A binder for this site on a single-stranded DNA-binding protein from Chloroflexota has to cover two kinds of surface. One is a set of strands where greasy side chains lie among polar and charged ones. The other is a long loop, rich in glycine and charged residues, that ends in an aromatic ring. The chemical problem is to bury the hydrophobic groups without leaving polar ones short of partners.

Target sequence: MLEVQLIGNLGQDPEARYTAEGALVVSFPVAATRRWTDRDGQKHEETTWVDVTTWGGLAEVCHQHLTKGRQVFVRGRPEVRAFTRKNGELGAALRVTAEEVIFLGGKPGEKGVQAEAAGEAAPTSADDIPF

Starting binder, a minibinder of 88 residues: SMERFFRRAERAIRRYMRRARETGNEEMLNNARQARQLYRQGVETLRRLRELEASGRGSPRELAELRQELRNYMRAIRILLRRARELQ

Predicted complex (target, then binder):
Amino acid sequence: MLEVQLIGNLGQDPEARYTAEGALVVSFPVAATRRWTDRDGQKHEETTWVDVTTWGGLAEVCHQHLTKGRQVFVRGRPEVRAFTRKNGELGAALRVTAEEVIFLGGKPGEKGVQAEAAGEAAPTSADDIPF
Amino acid sequence: SMERFFRRAERAIRRYMRRARETGNEEMLNNARQARQLYRQGVETLRRLRELEASGRGSPRELAELRQELRNYMRAIRILLRRARELQ
């Protein structure tokens, strides 16, 4: 079994479509961002874009309630898909068929600045992990 | 109570982070770190809920929405910590 878990924010509103059999599919891009400070004290940020696909009842709930910018937790099965861009360059997409989507935070526009830097201010103070 | 949940989550997160560092288990450490991220967001949301309840300023709808947000944080934290436990 191969499964991934991610936390990220929607890059766009969910898009709904139907298969030839009439099944609802709802998809949305999620930006999962990690931040770290290297050994030289330089701060880094890396965003991984994940194409999340949902089906059936989960798709209905996601389409009704998710909008651009919303934070989500996603658990599901990953797939990497290669593709060719219009300019001939090769690309790869990380896709996740979601088994679970949990809506985090509040409505868009209620996101205050998250104090994400609080734990990284100084080199280790002795024995404790900052909380 | 929600306060009890978050206190227990903090203890578990600290335990898993320590264990992951001792054993070099990066996947366990990553799950515990993600749970810590949601813990931080959840306790801030809980603080806001309690302030609105104490002040009387929150509408019933607003209070219900904050409680639902907290239940969602709690659910996601449980999934992450269960995964961290399975990895030890």

Every structure and binding effect described here is computed, and none is measured.

At the start, the binder's helix 2 lies against the target's Ile7, Gln71 and Leu104. Helix 3 covers the target's Phe73 and the stretch from Glu100 to Lys107, while helices 1 and 2 share its terminal Phe131. Each trial modifies the best design so far, initially this starting binder.

There is reason to expect that E10T, in helix 1, makes binding neither stronger nor weaker. The binder's Glu10 packs against the target's Phe131, whereas the shorter threonine finds no lasting partner. The pose shifts, and the binder's Ile13, Arg14 and Arg36 also leave that ring, which suggests that this particular grip on the tail is dispensable. The substitution is not kept.

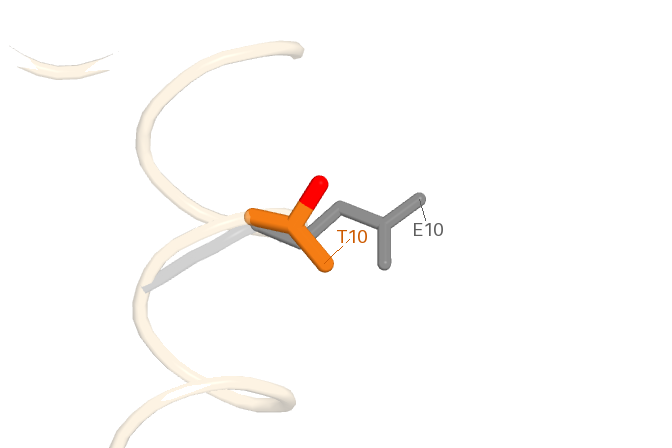
E10T, with the old binder laid onto the new pose, in the close-up colours of gray for old side chains, orange for new and blue for target residues, though none is near enough to draw here. The close-ups each come from a single predicted structure, whose polar contacts are dashed; the text counts only contacts that most of the models share.

With L38S/Y73R, predicted affinity falls sharply. The binder's Leu38, in helix 2, packs against the target's Ile7 and Leu104. Its Tyr73, in helix 3, also covers Leu104 and hydrogen bonds to the backbone of the target's Gly105. The variant has no reliable pose. A small hydroxyl and a charge are plausibly poor cover for this greasy patch, but their effects cannot be separated.

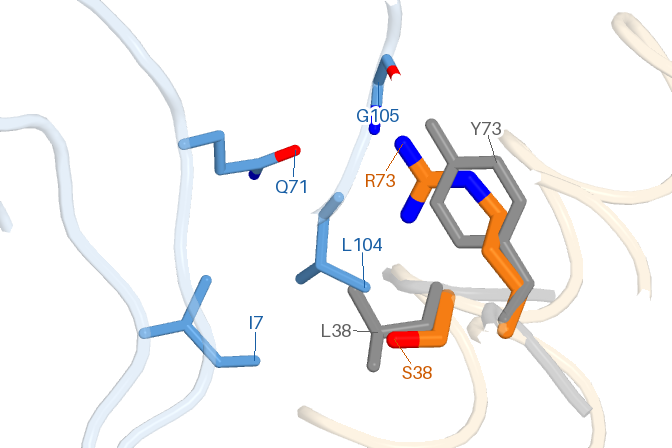
L38S/Y73R laid onto the earlier pose, beside the target's Ile7, Gln71, Leu104 and Gly105.

The modelled interface with Q34E is much worse than that of the best design so far. The binder's Gln34, in helix 2, rests on the target's Ile7, but glutamate only grazes the target's Thr33 in a shifted pose. The two side chains are almost the same size, so the likely cause is charge, which is costly to strip of water beside a hydrocarbon.

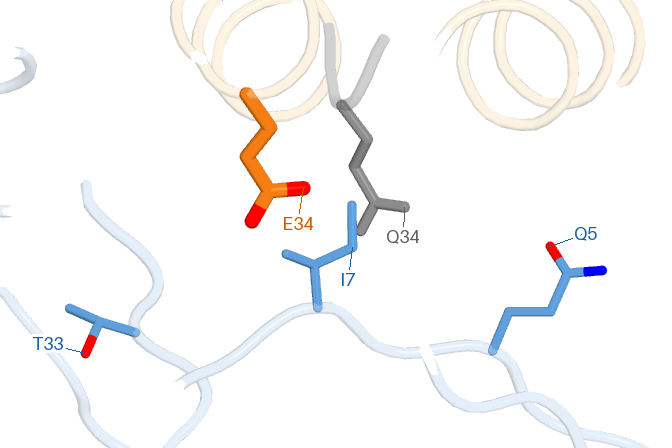
Q34E with the target's Gln5, Ile7 and Thr33.

Following N31H, computed affinity decreases. Asparagine and histidine at this helix 2 position both just brush the target's Gln5. As the pose shifts, the target's Phe131 trades the binder's Glu10, Ile13 and Arg14 for its Phe5 and Arg78, and the binder's Arg82 meets the target's Ile129. The local contact does not explain the loss.

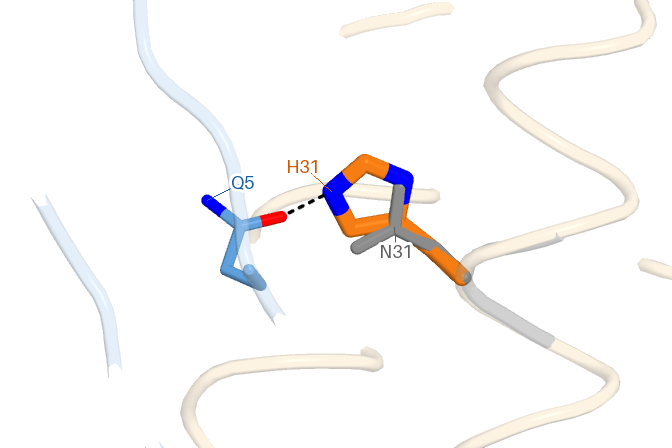
N31H and the target's Gln5, with the old binder laid onto the new pose.

Q41Y is expected to make binding much weaker. The binder's Gln41, in helix 2, hydrogen bonds to the target's Gln71, and with tyrosine no dependable pose emerges. Amides can both donate and accept hydrogen bonds, and a large rigid ring probably cannot reproduce that pairing in the same space.

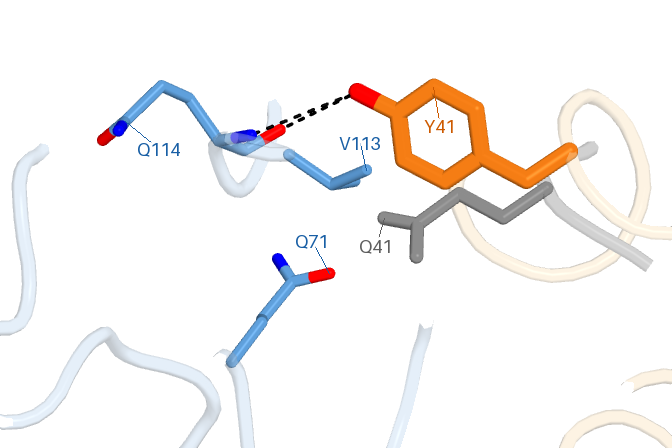
Q41Y with the target's Gln71, Val113 and Gln114.

With Q37R, predicted affinity drops steeply. The binder's Gln37, in helix 2, lightly touches the target's Ile7 and Gln71. In the shifted pose, arginine lies near the target's Arg35, so repulsion is a reasonable explanation. Even a position with little contact can bring a long side chain within range of a like charge.

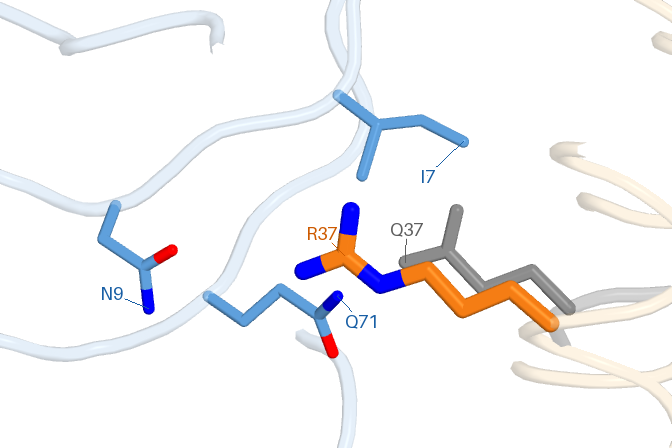
Q37R with the target's Ile7, Asn9 and Gln71.

The interface with Y39F/E69M is likely far poorer than that of the best design so far. The binder's Tyr39, in helix 2, packs on the target's Phe131, while phenylalanine holds no steady contact. Its Glu69, in helix 3, lies on the target's Gly105, which methionine hardly reaches. The pose shifts, Phe131 moves from the binder's residues 10, 13 and 14 to its Arg8 and Ala12, and the binder's Arg33 approaches the target's Arg34. Either substitution could be responsible.

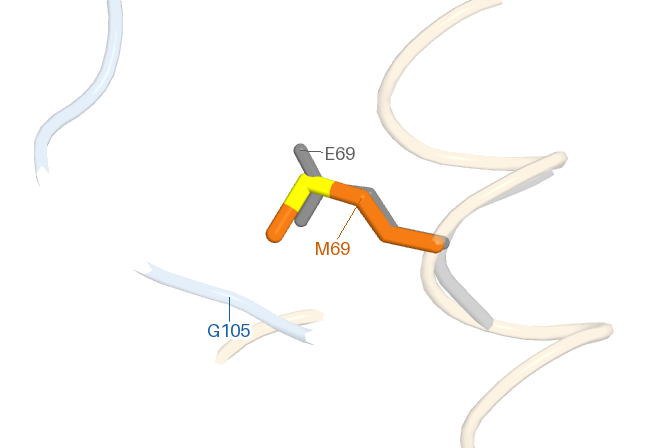
E69M and the target's Gly105, with the old binder laid onto the new pose.

Following R40Y/E69Q, computed affinity is maintained. The binder's Arg40, in helix 2, skims the target's Pro130 and Phe131. In a shifted pose, tyrosine packs on the target's Ala121 and Phe131 and hydrogen bonds to the latter's backbone. The binder's Gln69 stays on the target's Gly105 without glutamate's unfavorable proximity to the target's Glu110. These attractive changes bring no net gain, and the pair is not kept.

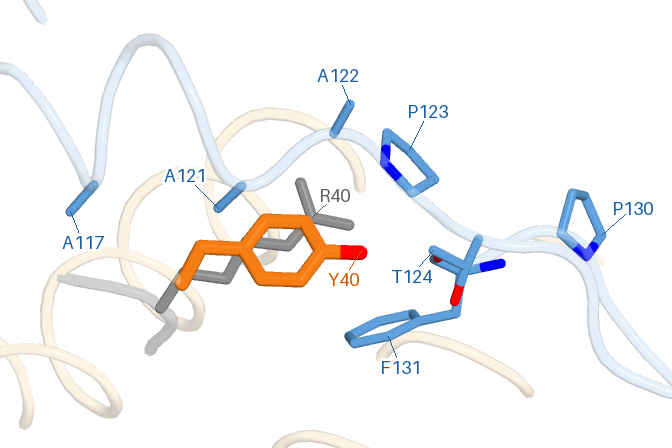
R40Y with target residues including Ala121, Pro130 and Phe131.

There is reason to expect that R75N greatly weakens binding. The binder's Arg75, in helix 3, forms a salt bridge with the target's Glu100 and packs on its Ile102. Asparagine retains only a faint touch on Ile102, and the binder adopts a different pose. Arginine seems to suit this spot because it offers both a charged tip and a long aliphatic stem.

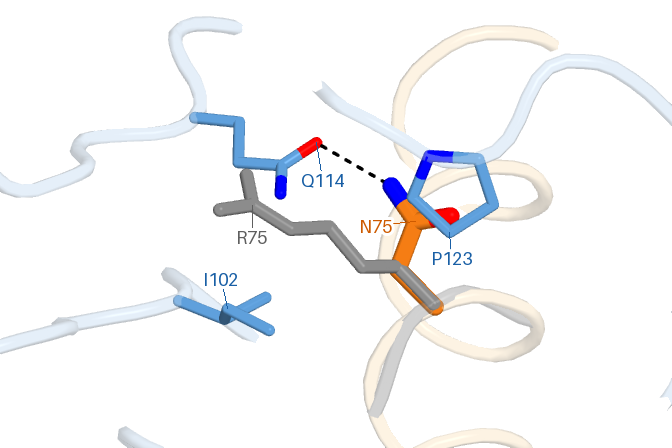
R75N and the target's Ile102, Gln114 and Pro123, with the old binder laid onto the new pose.

With Q34L, predicted affinity rises. Like glutamine, the binder's Leu34 packs on the target's Ile7, but it does so without burying an amide, a reading consistent with the penalty for glutamate. The pose also shifts, passing the target's Phe131 from the binder's Glu10, Ile13 and Arg14 to its Phe5, Ala9 and Ala12. This variant becomes the best design so far.

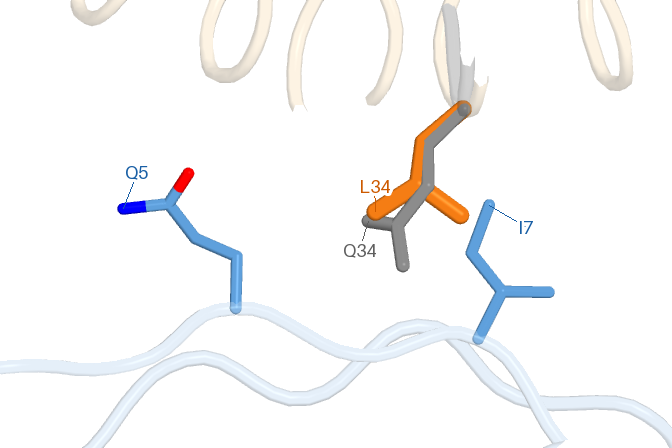
Q34L and the target's Gln5 and Ile7, with the old binder laid onto the new pose.

The modelled interface with E69N/A76L is worse than that of the best design so far. In the Leu34 design, the binder's Glu69 packs on the target's Gly105 and hydrogen bonds to the Gly106 backbone. Asparagine bonds instead to the backbone of the target's Pro108 and Glu110. In helix 3, the binder's Ala76 touches the target's Phe73, and leucine adds its Leu104.

The accompanying shift brings the binder's Glu26, Asn30 and Gln37 to the target's Trp36, Arg35 and Gln71, respectively. However, the binder's Leu38 leaves the target's Ile7, and its Gln41 and Asn72 lose their hydrogen bonds to the target's Gln71 and Phe103 backbone. The new contacts apparently do not repay those losses.

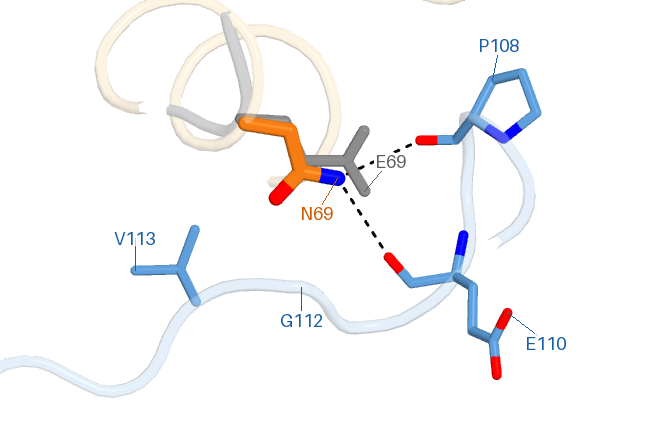
E69N and the target's Pro108, Glu110, Gly112 and Val113, with the old binder laid onto the new pose.

Following E69S, computed affinity decreases. The binder's Ser69 scarcely reaches the target's Gly105 and lacks glutamate's bond to the Gly106 backbone. This lone substitution suggests that reach matters here, which fits the earlier tolerance of glutamine, although length alone does not rescue the methionine pair.

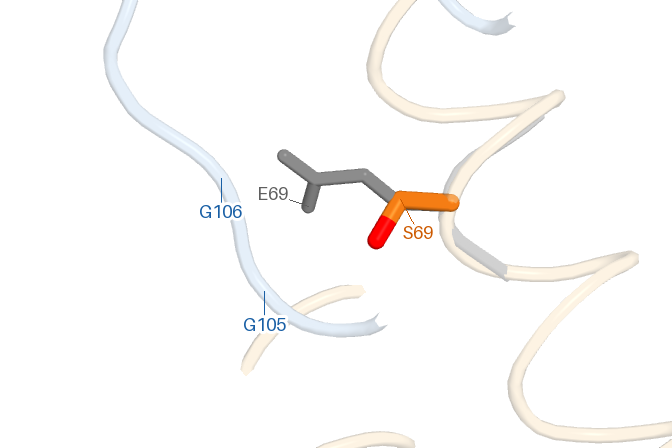
E69S with the target's Gly105 and Gly106.

A76I is expected to make binding far weaker. The binder's Ala76 sits against the target's Phe73, and isoleucine leaves no credible pose. The space is probably tight. Leucine at this position comes with a displaced binder, and isoleucine, branched next to the backbone, may be harder still to accommodate.

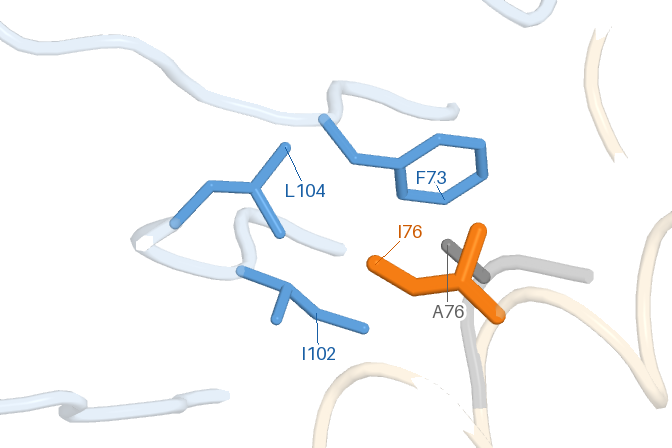
A76I with the target's Phe73, Ile102 and Leu104.

With Y16F/Q68N, predicted affinity stays about where it was. The binder's Tyr16, in helix 1, grazes the target's Phe131, and phenylalanine loses that touch. In helix 3, the binder's residue 68 exchanges a glancing contact with the target's Gln114 for similar ones with its Lys111 and Glu116. Both positions appear peripheral, and the pair is not kept.

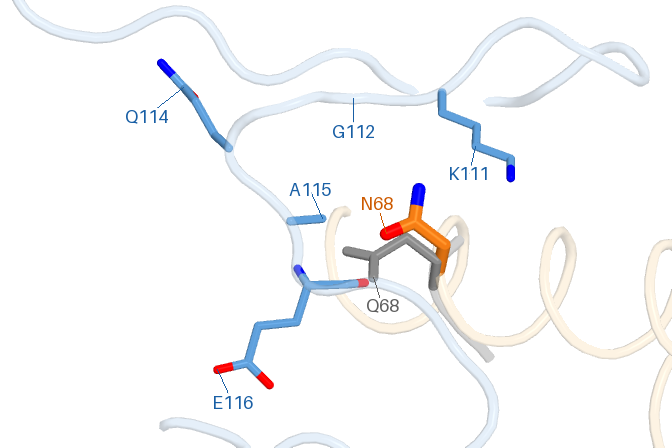
Q68N with target residues including Lys111, Gln114 and Glu116.

The interface with E10R/L34M is likely better than that of the best design so far. The binder's Glu10 has no steady partner in the Leu34 design, whereas arginine packs on the target's Phe131. The binder's Met34 extends leucine's contact with the target's Ile7 to its Gln5 and Leu6. Arginine can lie flat against a ring, and flexible methionine can follow a strand, but the pose is different and neither substitution can be credited alone. Both are carried forward.

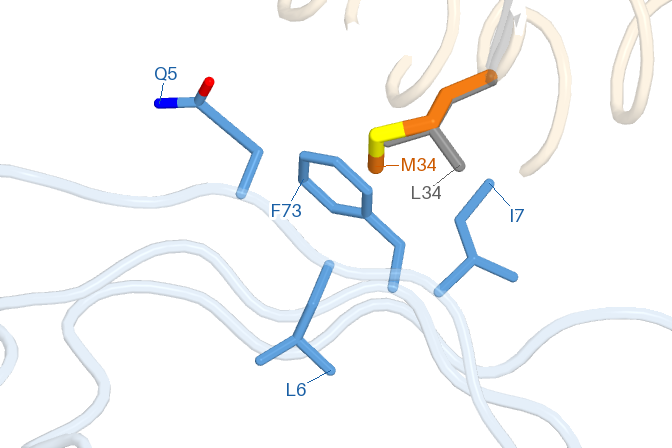
L34M and the target's Gln5, Leu6, Ile7 and Phe73, with the old binder laid onto the new pose.

Following M2F, computed affinity holds level. Neither side chain at this helix 1 position keeps contact with the target. A shift removes the hydrogen bond from the binder's Arg14 to the target's Ile129 backbone, but also separates the binder's Arg61 from the target's like-charged Lys107. These effects may offset each other, and Met2 stays.

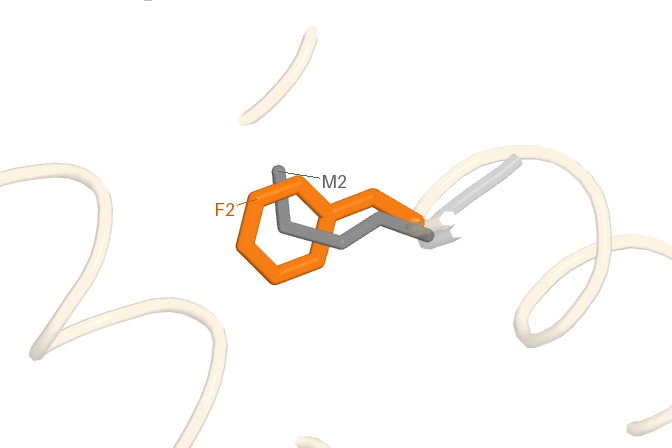
M2F, with the old binder laid onto the new pose and no target residue close enough to draw.

There is reason to expect that N31Q/E65F leaves binding essentially unchanged. The binder's Gln31 turns a light touch on the target's Gln5 into a hydrogen bond. In helix 3, the binder's Glu65 just reaches the target's Lys107, while phenylalanine packs along Gly106, Lys107 and Pro108. The pose is different, and the contacts do not explain why nothing is gained. The pair is not kept.

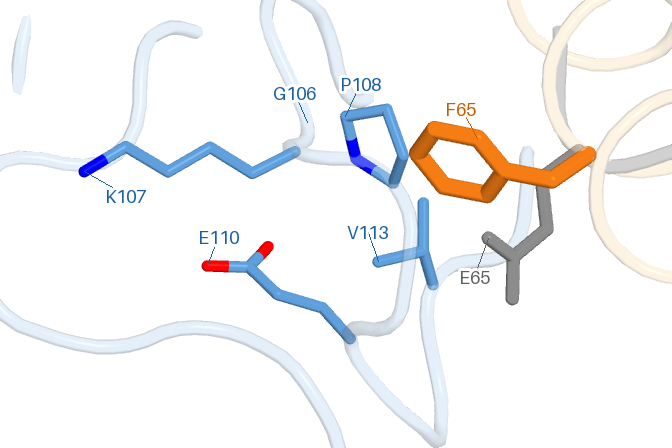
E65F and target residues including Gly106, Lys107 and Pro108, with the old binder laid onto the new pose.

With E51R, predicted affinity stays much the same. This helix 2 position has no lasting target contact with either charge. The pose shifts, again parting the binder's Arg14 from the target's Ile129 backbone and its Arg61 from the target's Lys107. Glu51 stays.

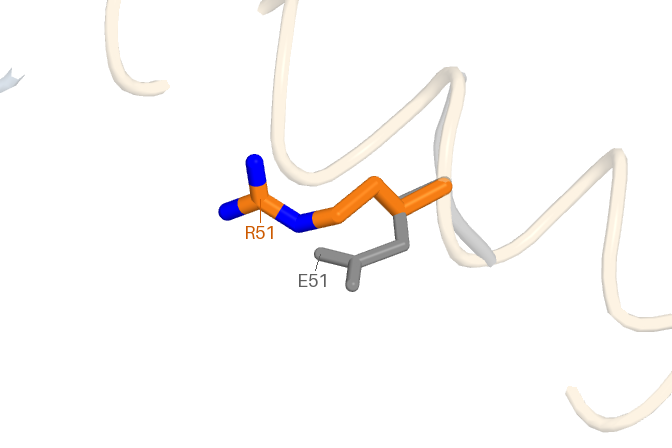
E51R, with the old binder laid onto the new pose and no target residue within drawing range.

The best design overall is the E10R/L34M variant, which differs from the start by E10R/Q34M. It is predicted to bind far better than the starting binder, with a confidently modelled interface.

Final sequence: SMERFFRRARRAIRRYMRRARETGNEEMLNNARMARQLYRQGVETLRRLRELEASGRGSPRELAELRQELRNYMRAIRILLRRARELQ

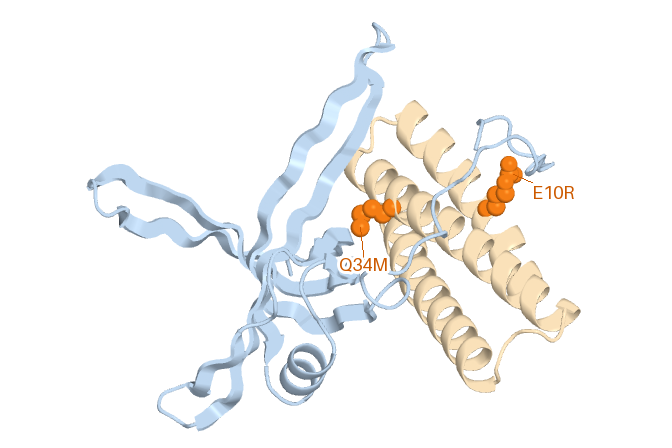
The whole final complex, with the target pale blue, the binder pale orange and the side chains that differ from the start as orange spheres.

The predictions favor a binder that covers the target's strands with closely fitted hydrophobic side chains. The target's Ile7 and Leu104 are served by leucine or methionine at binder position 34, along with Leu38 and Tyr73. The target's Phe73 is best met by the small Ala76, flanked by the binder's Ile79 and Leu80. Around this core, the favored design pairs binder Gln41 with target Gln71, Arg75 with Glu100 and Ile102, and Asn72 with the Phe103 backbone. A long polar side chain at binder position 69 reaches the target's Gly105.

At the target's tail, the favored design surrounds Phe131 with the binder's Arg10, Ile13, Arg14, Arg36 and Tyr39. Its Arg14 and Met17 hold the target's Ile129, and its Arg18 forms a salt bridge with the target's Asp127. Tail contacts rearrange readily, however, and adding loop contacts does not reliably help. The predictions argue against a negative charge at binder position 34, arginine at 37, histidine at 31, tyrosine at 41, extra bulk at 76, short side chains at 69 or 75, and giving up Leu38 and Tyr73 together.